The target is a STAS domain-containing protein from Thiocapsa, and the sequence used here may be only one domain of it. STAS domains take their name from sulfate transporters and anti-sigma factor antagonists, the two protein families in which the fold was first recognized. The binder is a nanobody, a single antibody domain that reaches its target mainly through three loops, CDR1, CDR2 and CDR3. Both chains are numbered sequentially from the first residue shown, so the binder's numbers do not follow an antibody scheme.

Target sequence: MFASRQILNLELEEVDELAIIRLPDSQLTRLERDGFKTEMINIIGRGYRFFILDLSAVRFIDISALGAILSLLNTIGPNGRMVVCGLNHLLEDVFRLTNLNRVIEIQPDLAHARQALQAD
Starting binder sequence: DVQLVESGGGLVQPGGSLRLSCAYSGSGYILLLVDWYRQAPGKERELVAGIAPGLTRPADSTNYADSVKGRFTISRDSAKNTVYLQMNSLKPEDTAVYYCNARFLRGDDFYSYWGQGTQVTVSS

A model of the two together, with the target as the first chain:
Amino acid sequence: MFASRQILNLELEEVDELAIIRLPDSQLTRLERDGFKTEMINIIGRGYRFFILDLSAVRFIDISALGAILSLLNTIGPNGRMVVCGLNHLLEDVFRLTNLNRVIEIQPDLAHARQALQAD
Amino acid sequence: DVQLVESGGGLVQPGGSLRLSCAYSGSGYILLLVDWYRQAPGKERELVAGIAPGLTRPADSTNYADSVKGRFTISRDSAKNTVYLQMNSLKPEDTAVYYCNARFLRGDDFYSYWGQGTQVTVSS
């Protein structure tokens, strides 16, 4: 096996133009990164305008995976919107220490993420 | 390859105004953040103001140090790849070298660059 990337099984819920994507794994690292990006690009290509990335099952993210999440903002583009939710306190600190909380919209949980997107 | 150039510094009397510019370049880089820092002689570098482009948000996000709120305004012109710091009601305490720090994404990788600095002197 080897050198090949690990492909994640993302859980997708769709509501009109909204895609809610939950990562069921406890880790999102360089090992999962390419599979994660591939699946997310496929979902983005289906014509949704709004995205919620639910990381409530995730306990660890490395810097490579953070970069992948940010690159998806560019793929979504200015006419779309992505909200990240469900970060545990350690991951919230990682986003704050890297200043990514200033770049990515973050909400405490799925309910708040839905409300944030409805206000727009 | 990214280049950052600060400009707009100079000597001004108390109560005066200056506008600093941070011009950036780099093919294939997506701007994430620009922060203005300043450093007075013998002091540590401190954050003054920051801006994050509204990539998938309605508007740019800005933040300011308490010491400059209401006097300084950060803005950007994406067509010119430039971030501005408008400094009004300048005080002698604002005297420092001002640096811009720009953070970029290229592919999945983060990059951080500093300019060379521009001197601001507020003196009568």

Every structure and every outcome below is computed; none of it has been measured in an experiment.

The site on the target is mixed in character. Its greasy part is helical: I63, L66, G67 and L70, with L100 close by. Positive charge surrounds it, from R33 and K37 on one side and R102 on another. R81 and M82 lie in a strand, N74 sits in a helix, and the loop residues include G77, G80, N99, I104 and E105.

In the starting model, CDR3 covers the greasy patch. The binder's F110 sits against I63, L66, G67, L70 and L100, while its L105 rests on L70 and S71. The binder's D108 forms salt bridges with the target's R33 and K37 and a hydrogen bond with S71. In CDR1, D35 pairs with the target's R102, and I30, L32 and L33 add nonpolar contacts. In CDR2, T56 lies against L73 and R81, and R57 reaches the backbone of R102 and V103. Just beyond CDR2, N63 hydrogen-bonds to R102.

Each round is compared with the best design so far, which at first is the starting design.

## Round 1: I30→L

This substitution is in CDR1, where the binder's I30 rests against the target's N74. It swaps one nonpolar side chain for another of the same size but a different shape.

Against the target, I30→L makes for a better binder, by prediction, and it is carried forward. L30 still rests against N74, and R57 loses its hydrogen bond to the backbone of V103. Nothing in these contacts accounts for the gain.

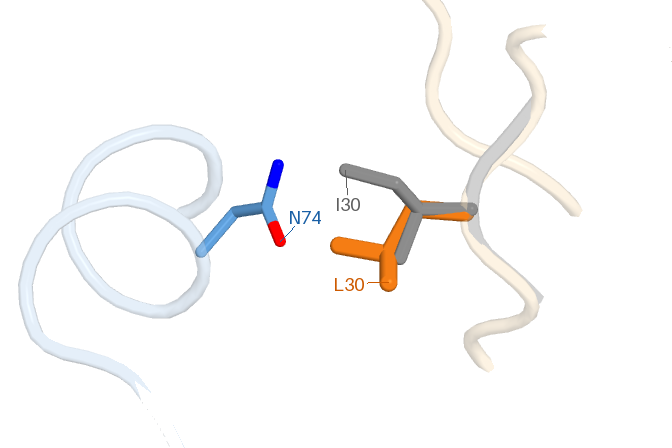
I30→L in close-up, with the old side chain in gray, the new one in orange and the target's N74 in blue. Only one of the repeated predictions is pictured each time, with dashes for its possible hydrogen bonds; the text counts only contacts that most of the models share.

## Round 2: T56→N

T56 is in CDR2, and in the best design so far it lies against the target's L73, I76 and R81. Asparagine is also small and polar, but it carries an amide in place of threonine's hydroxyl and methyl groups.

If you make T56→N in this binder, binding to the target is expected to stay about where it was, so the substitution is not adopted. N56 makes only light contact with L73, R81 and M82, and R57 loses its hydrogen bond to the backbone of R102. The near-tie may mean that either small polar side chain will do here.

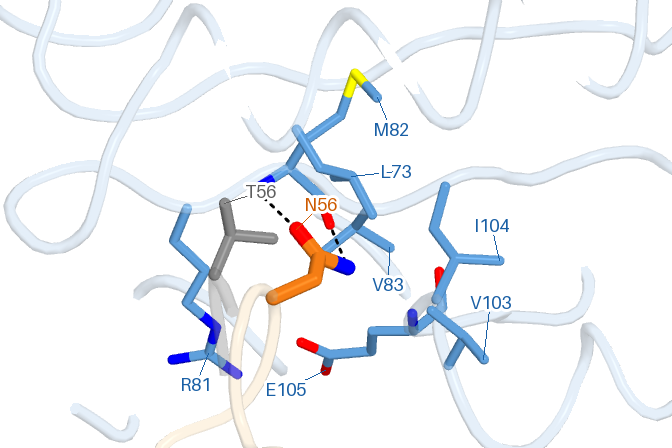
T56→N in close-up, near the target's L73, R81 and M82.

## Round 3: T56→N + R103→M

T56→N returns, now joined by a substitution in CDR3. T56 has the contacts just described, while the binder's R103 only grazes the target's T98 and N99. Methionine removes a positive charge and leaves a flexible, nonpolar side chain.

The T56→N + R103→M variant is predicted to be affinity-enhancing, and both substitutions are carried forward. N56 now hydrogen-bonds to the backbone of L73 and rests on R81. M103 touches its neighbors lightly, but they now include L100 and V103, and L32 gains contact with L70. Some contacts made by L33 and D108 are lost. Since T56→N alone was roughly neutral, R103→M probably matters to the gain, perhaps because a nonpolar side chain suits L100 and V103. It was not tried alone, so the two could also depend on each other.

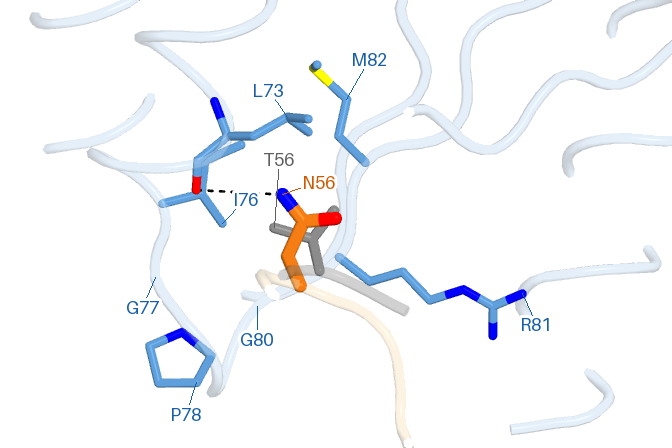
T56→N in close-up, as modelled alongside R103→M, near the target's L73, R81 and M82.

## Round 4: L32→I

The binder's L32, in CDR1, rests against the target's L70 and V103. Isoleucine keeps the size and greasiness but branches closer to the backbone.

Against the target, L32→I makes for a worse binder, by prediction, and L32 stays. I32 still meets both L70 and V103, though N56 no longer rests on R81. The difference in side-chain shape may matter, but the contacts at position 32 do not show how.

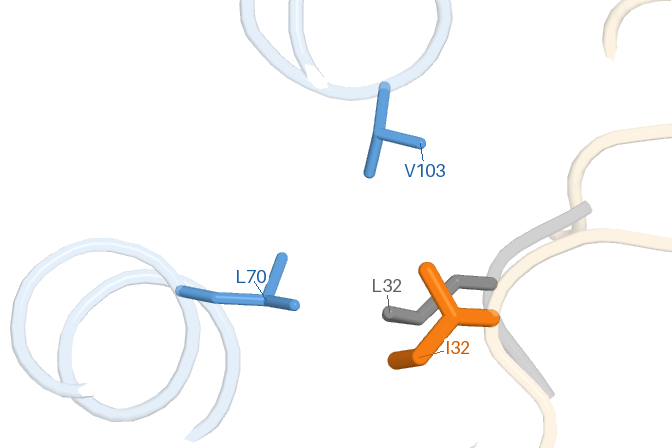
L32→I in close-up, beside the target's L70 and V103.

## Round 5: L33→Y

L33 is the next residue in CDR1, and in the best design so far it lies against the target's N99 and R102. Tyrosine is larger and aromatic, and its hydroxyl can form hydrogen bonds.

If you make L33→Y in this binder, binding to the target is predicted to go down, so L33 is kept. Yet Y33 keeps both neighbors and adds a hydrogen bond to N99, and A52 and D108 gain contacts as well. The one listed loss is the hydrogen bond from the binder's N63 to R102. A plausible reading is that the larger ring costs more here than its new bond returns.

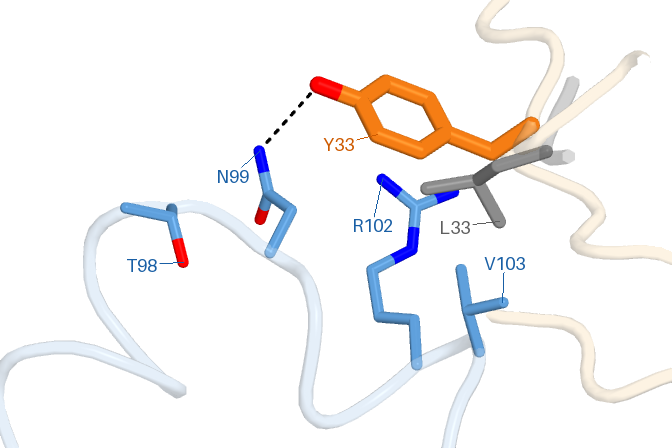
L33→Y in close-up, among the target's N99, R102 and V103.

## Round 6: N56→F + P58→E

Both substitutions are in CDR2. N56 hydrogen-bonds to the backbone of the target's L73 and rests on R81, whereas P58 has no lasting contact with the target. Phenylalanine brings a large nonpolar ring to position 56, and glutamate brings a negative charge to position 58.

The N56→F + P58→E variant is predicted to be strongly affinity-lowering, and neither substitution is kept. The model does not place either new side chain reliably, so no new contacts can be described. Losing the polar group at position 56 may contribute, but the pair was tested only together and the blame cannot be divided.

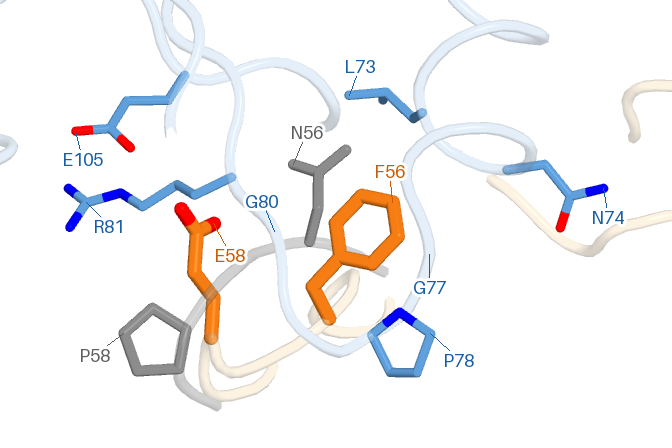
N56→F and P58→E in close-up, around the target's L73, R81 and E105.

## Round 7: L55→Y + F110→Y

This round joins a CDR2 substitution to one in CDR3. L55 only brushes the target's G77 and P78. F110 is buried far more deeply, against I63, L66, G67, L70, T98 and L100. Tyrosine at position 110 keeps the ring but adds a hydroxyl.

Against the target, L55→Y + F110→Y is predicted to make for a worse binder, and the best design so far is unchanged. Y55 has no lasting contact, and Y110 keeps only G67 and L70. N56 gains hydrogen bonds to the backbone of G77 and G80, which evidently do not make up the difference in the prediction. A polar hydroxyl in a greasy pocket is a likely problem, though this pair cannot show which substitution does the harm.

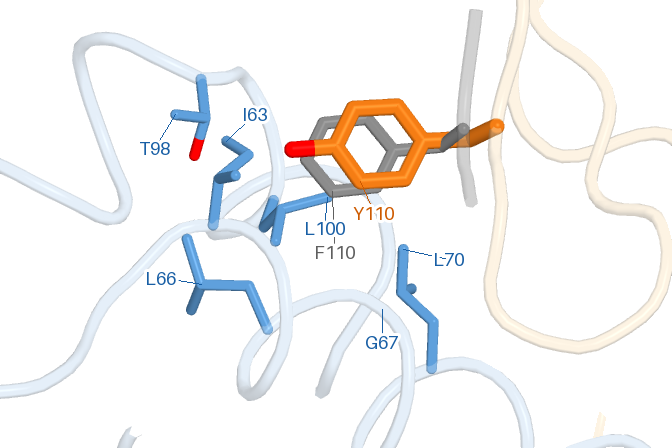
F110→Y in close-up, as modelled alongside L55→Y, near the target's I63, L66, G67 and L70.

## Round 8: R57→M

In the best design so far, the binder's R57, in CDR2, makes light contact with the target's R102, V103 and E105. Methionine is also long and flexible but has no charge.

If you make R57→M in this binder, binding to the target is predicted to drop sharply, so R57 stays. M57 still brushes V103 and E105 but no longer reaches R102. The contacts change little for so large a drop. The likeliest reason is the loss of a positive charge close to the acidic E105.

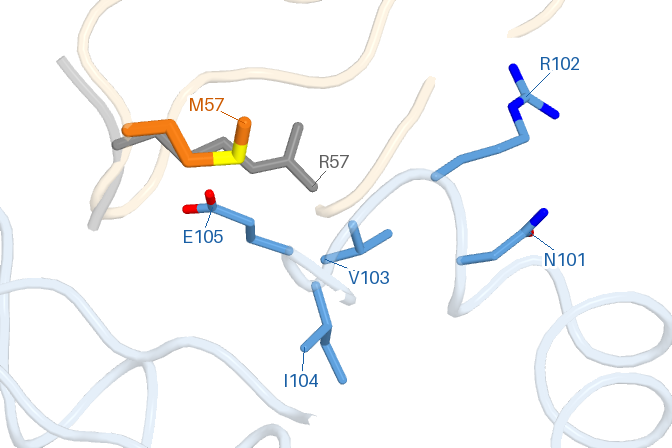
R57→M in close-up, beside the target's R102, V103 and E105.

## Round 9: N56→S

This round returns to position 56, where N56 hydrogen-bonds to the backbone of the target's L73 and rests on R81. Serine is smaller but still polar.

The N56→S variant is predicted to be roughly affinity-preserving, and N56 remains in the best design so far. S56 rests on L73, without the hydrogen bond or the contact with R81. As with threonine and asparagine in round 2, the prediction seems to tolerate exchanges among small polar residues here.

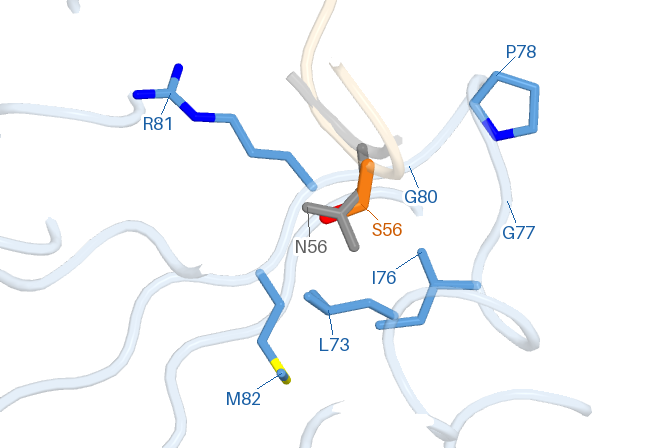
N56→S in close-up, near the target's L73, G80 and R81.

## Round 10: F110→Y

Here the CDR3 substitution from round 7 is made alone. F110 again starts against the target's I63, L66, G67, L70, T98 and L100.

Against the target, F110→Y makes for a worse binder, by prediction, and F110 is kept. Y110 still meets I63, G67 and L70 but loses L66, T98 and L100. With no other substitution present, the decline belongs to this one. The added hydroxyl probably sits poorly among nonpolar side chains.

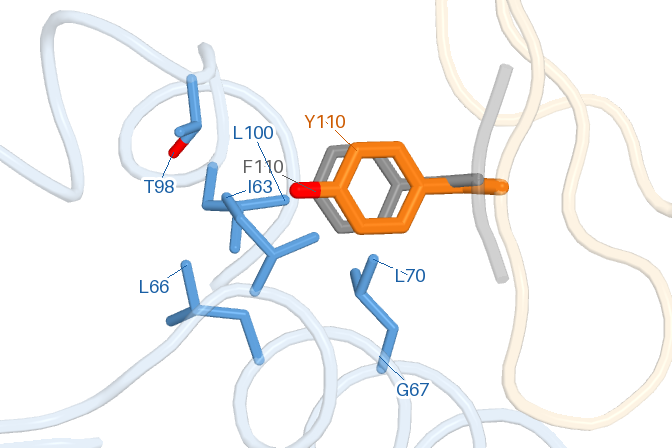
F110→Y in close-up, against the target's I63, L66, G67, L70 and L100.

## Round 11: P53→V

P53 is in CDR2 and has no lasting contact with the target. Valine is nonpolar too, but it lacks proline's ring, which restrains the backbone.

If you make P53→V in this binder, binding to the target is predicted to go up, and the substitution is carried forward. V53 does not touch the target either. Elsewhere, A52 gains contact with R102 while L33 loses N99. Any benefit is therefore presumably indirect, and the contacts do not explain it.

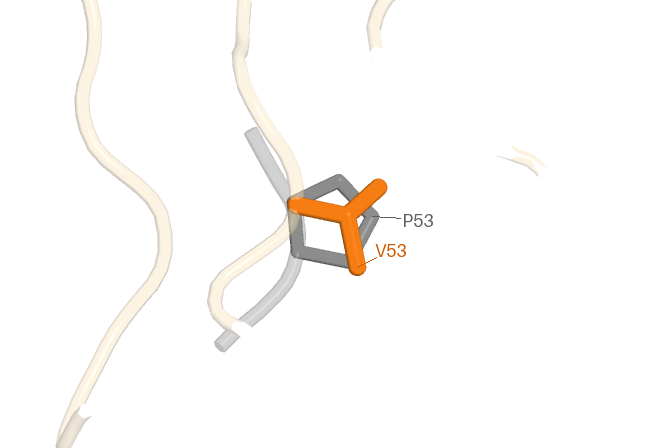
P53→V in close-up, with no target residue near enough to be drawn.

## Round 12: L33→Y + L105→I

L33→Y comes back, this time with a CDR3 substitution. In the best design so far, L33 rests on the target's R102 and L105 rests on L70. Isoleucine at position 105 changes the shape of the side chain but not its nonpolar character.

The L33→Y + L105→I variant is predicted to be strongly affinity-lowering, and both leucines stay. Y33 again hydrogen-bonds to N99, and I105 touches G67 as well as L70. D108 even regains its salt bridge with R33, while N63 loses its bond to R102. So the fall comes despite several added contacts. L33→Y was unfavorable alone in round 5, but the share due to L105→I is unknown.

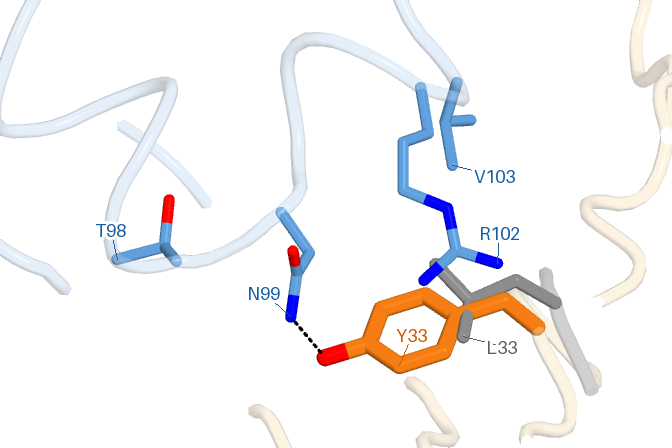
L33→Y in close-up, as modelled alongside L105→I, among the target's N99, R102 and V103.

## Round 13: G107→Y + F110→Y

Both substitutions are in CDR3. G107 just grazes the target's S71, and F110 lies against I63, L66, G67, L70 and L100. Both positions receive tyrosine, so a large ring replaces a residue with no side chain at position 107.

Against the target, G107→Y + F110→Y is predicted to make for a worse binder, and neither is adopted. Y107 has no more than the same slight contact with S71, and Y110 loses L100. L55 gains contact with L73, while N63 loses its bond to R102. The result agrees with F110→Y alone, and the effect of G107→Y cannot be separated from it.

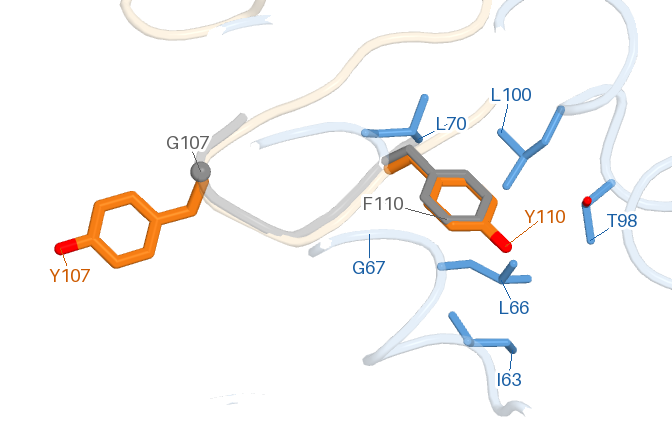
F110→Y and G107→Y in close-up, near the target's I63, L66, G67 and L70.

## Round 14: I51→Q

I51 is in CDR2 and only skims the target's R102. Glutamine replaces a nonpolar side chain with a polar, uncharged one.

If you make I51→Q in this binder, binding to the target is predicted to stay about the same, and I51 is retained. Q51 has the same faint contact with R102. N63 loses its hydrogen bond to R102, so that loss need not be costly in itself. A position this marginal to the interface may simply have little influence.

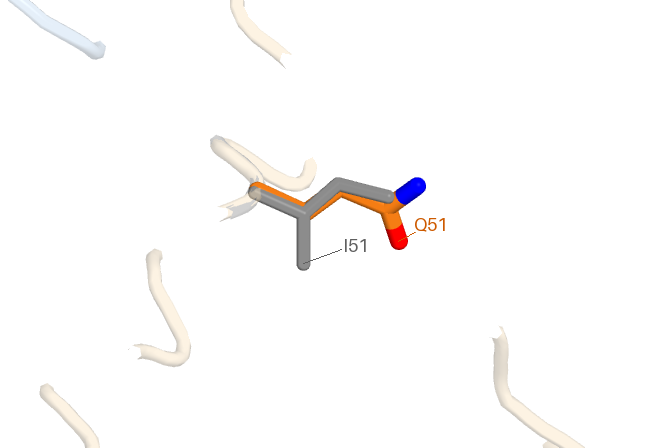
I51→Q in close-up, with no target residue near enough to be drawn.

## Round 15: M103→Y

M103, in CDR3, arrived in round 3 and lightly touches the target's T98, L100 and V103. Tyrosine is bulkier, aromatic and partly polar.

The M103→Y variant is predicted to be affinity-lowering, and M103 stays. Y103 hydrogen-bonds to N99 and rests against it, and D108 regains a salt bridge with R33. R57, however, loses its contact with E105. The ring may suit the nonpolar surroundings of L100 and V103 less well than methionine does, whatever it gains at N99.

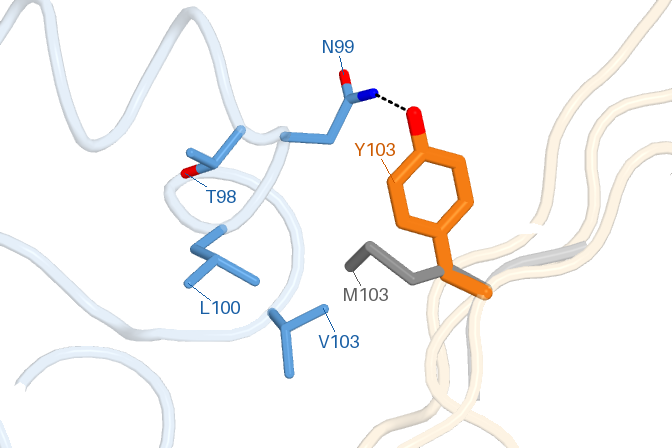
M103→Y in close-up, near the target's N99, L100 and V103.

## The overall best

The best design overall is the one from round 11, which carries I30→L, P53→V, T56→N and R103→M. It is predicted to be far better than the starting design, and its interface is modelled with confidence.

Final binder sequence: DVQLVESGGGLVQPGGSLRLSCAYSGSGYLLLLVDWYRQAPGKERELVAGIAVGLNRPADSTNYADSVKGRFTISRDSAKNTVYLQMNSLKPEDTAVYYCNAMFLRGDDFYSYWGQGTQVTVSS

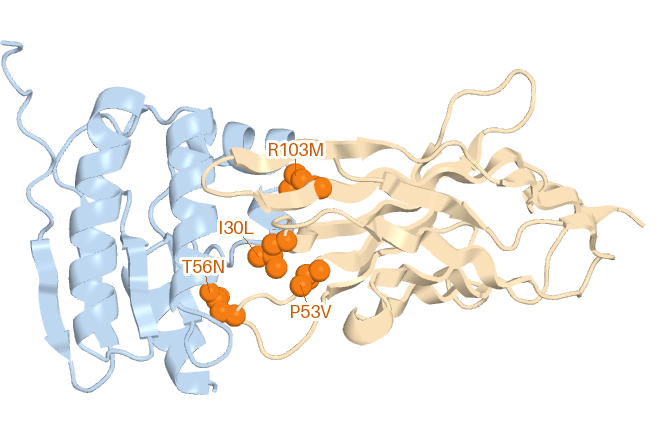
The whole final complex, with the target in pale blue, the binder in pale orange and the side chains that differ from the start as orange spheres.

## What this target wants from a binder

The predictions favor a nonpolar aromatic ring on the helical patch formed by the target's I63, L66, G67 and L70. Phenylalanine at binder position 110 fills that role, and tyrosine is unfavorable there alone and in both combinations. Around the ring, leucine is the better-supported choice at positions 32 and 33. Leucine at 105 also remains, though its replacement was tested only alongside another substitution.

The predictions also favor a positive charge at position 57, near the target's E105. The binder's acids, D35 facing R102 and D108 facing K37, look well matched in charge, but neither was varied, so their importance is inferred from the model alone.

Position 56 appears to accept threonine, asparagine or serine. A large nonpolar ring there is a risk, though it was tried only with P58→E. At position 103, methionine looks preferable to tyrosine and probably to arginine, while leucine at 30 and valine at 53 are favored for reasons the contacts do not reveal.

The broader caution concerns tyrosine. At positions 33 and 103 it gains a hydrogen bond to the target's N99, and the prediction still worsens. On this site, an added contact is not by itself a sign of a better binder.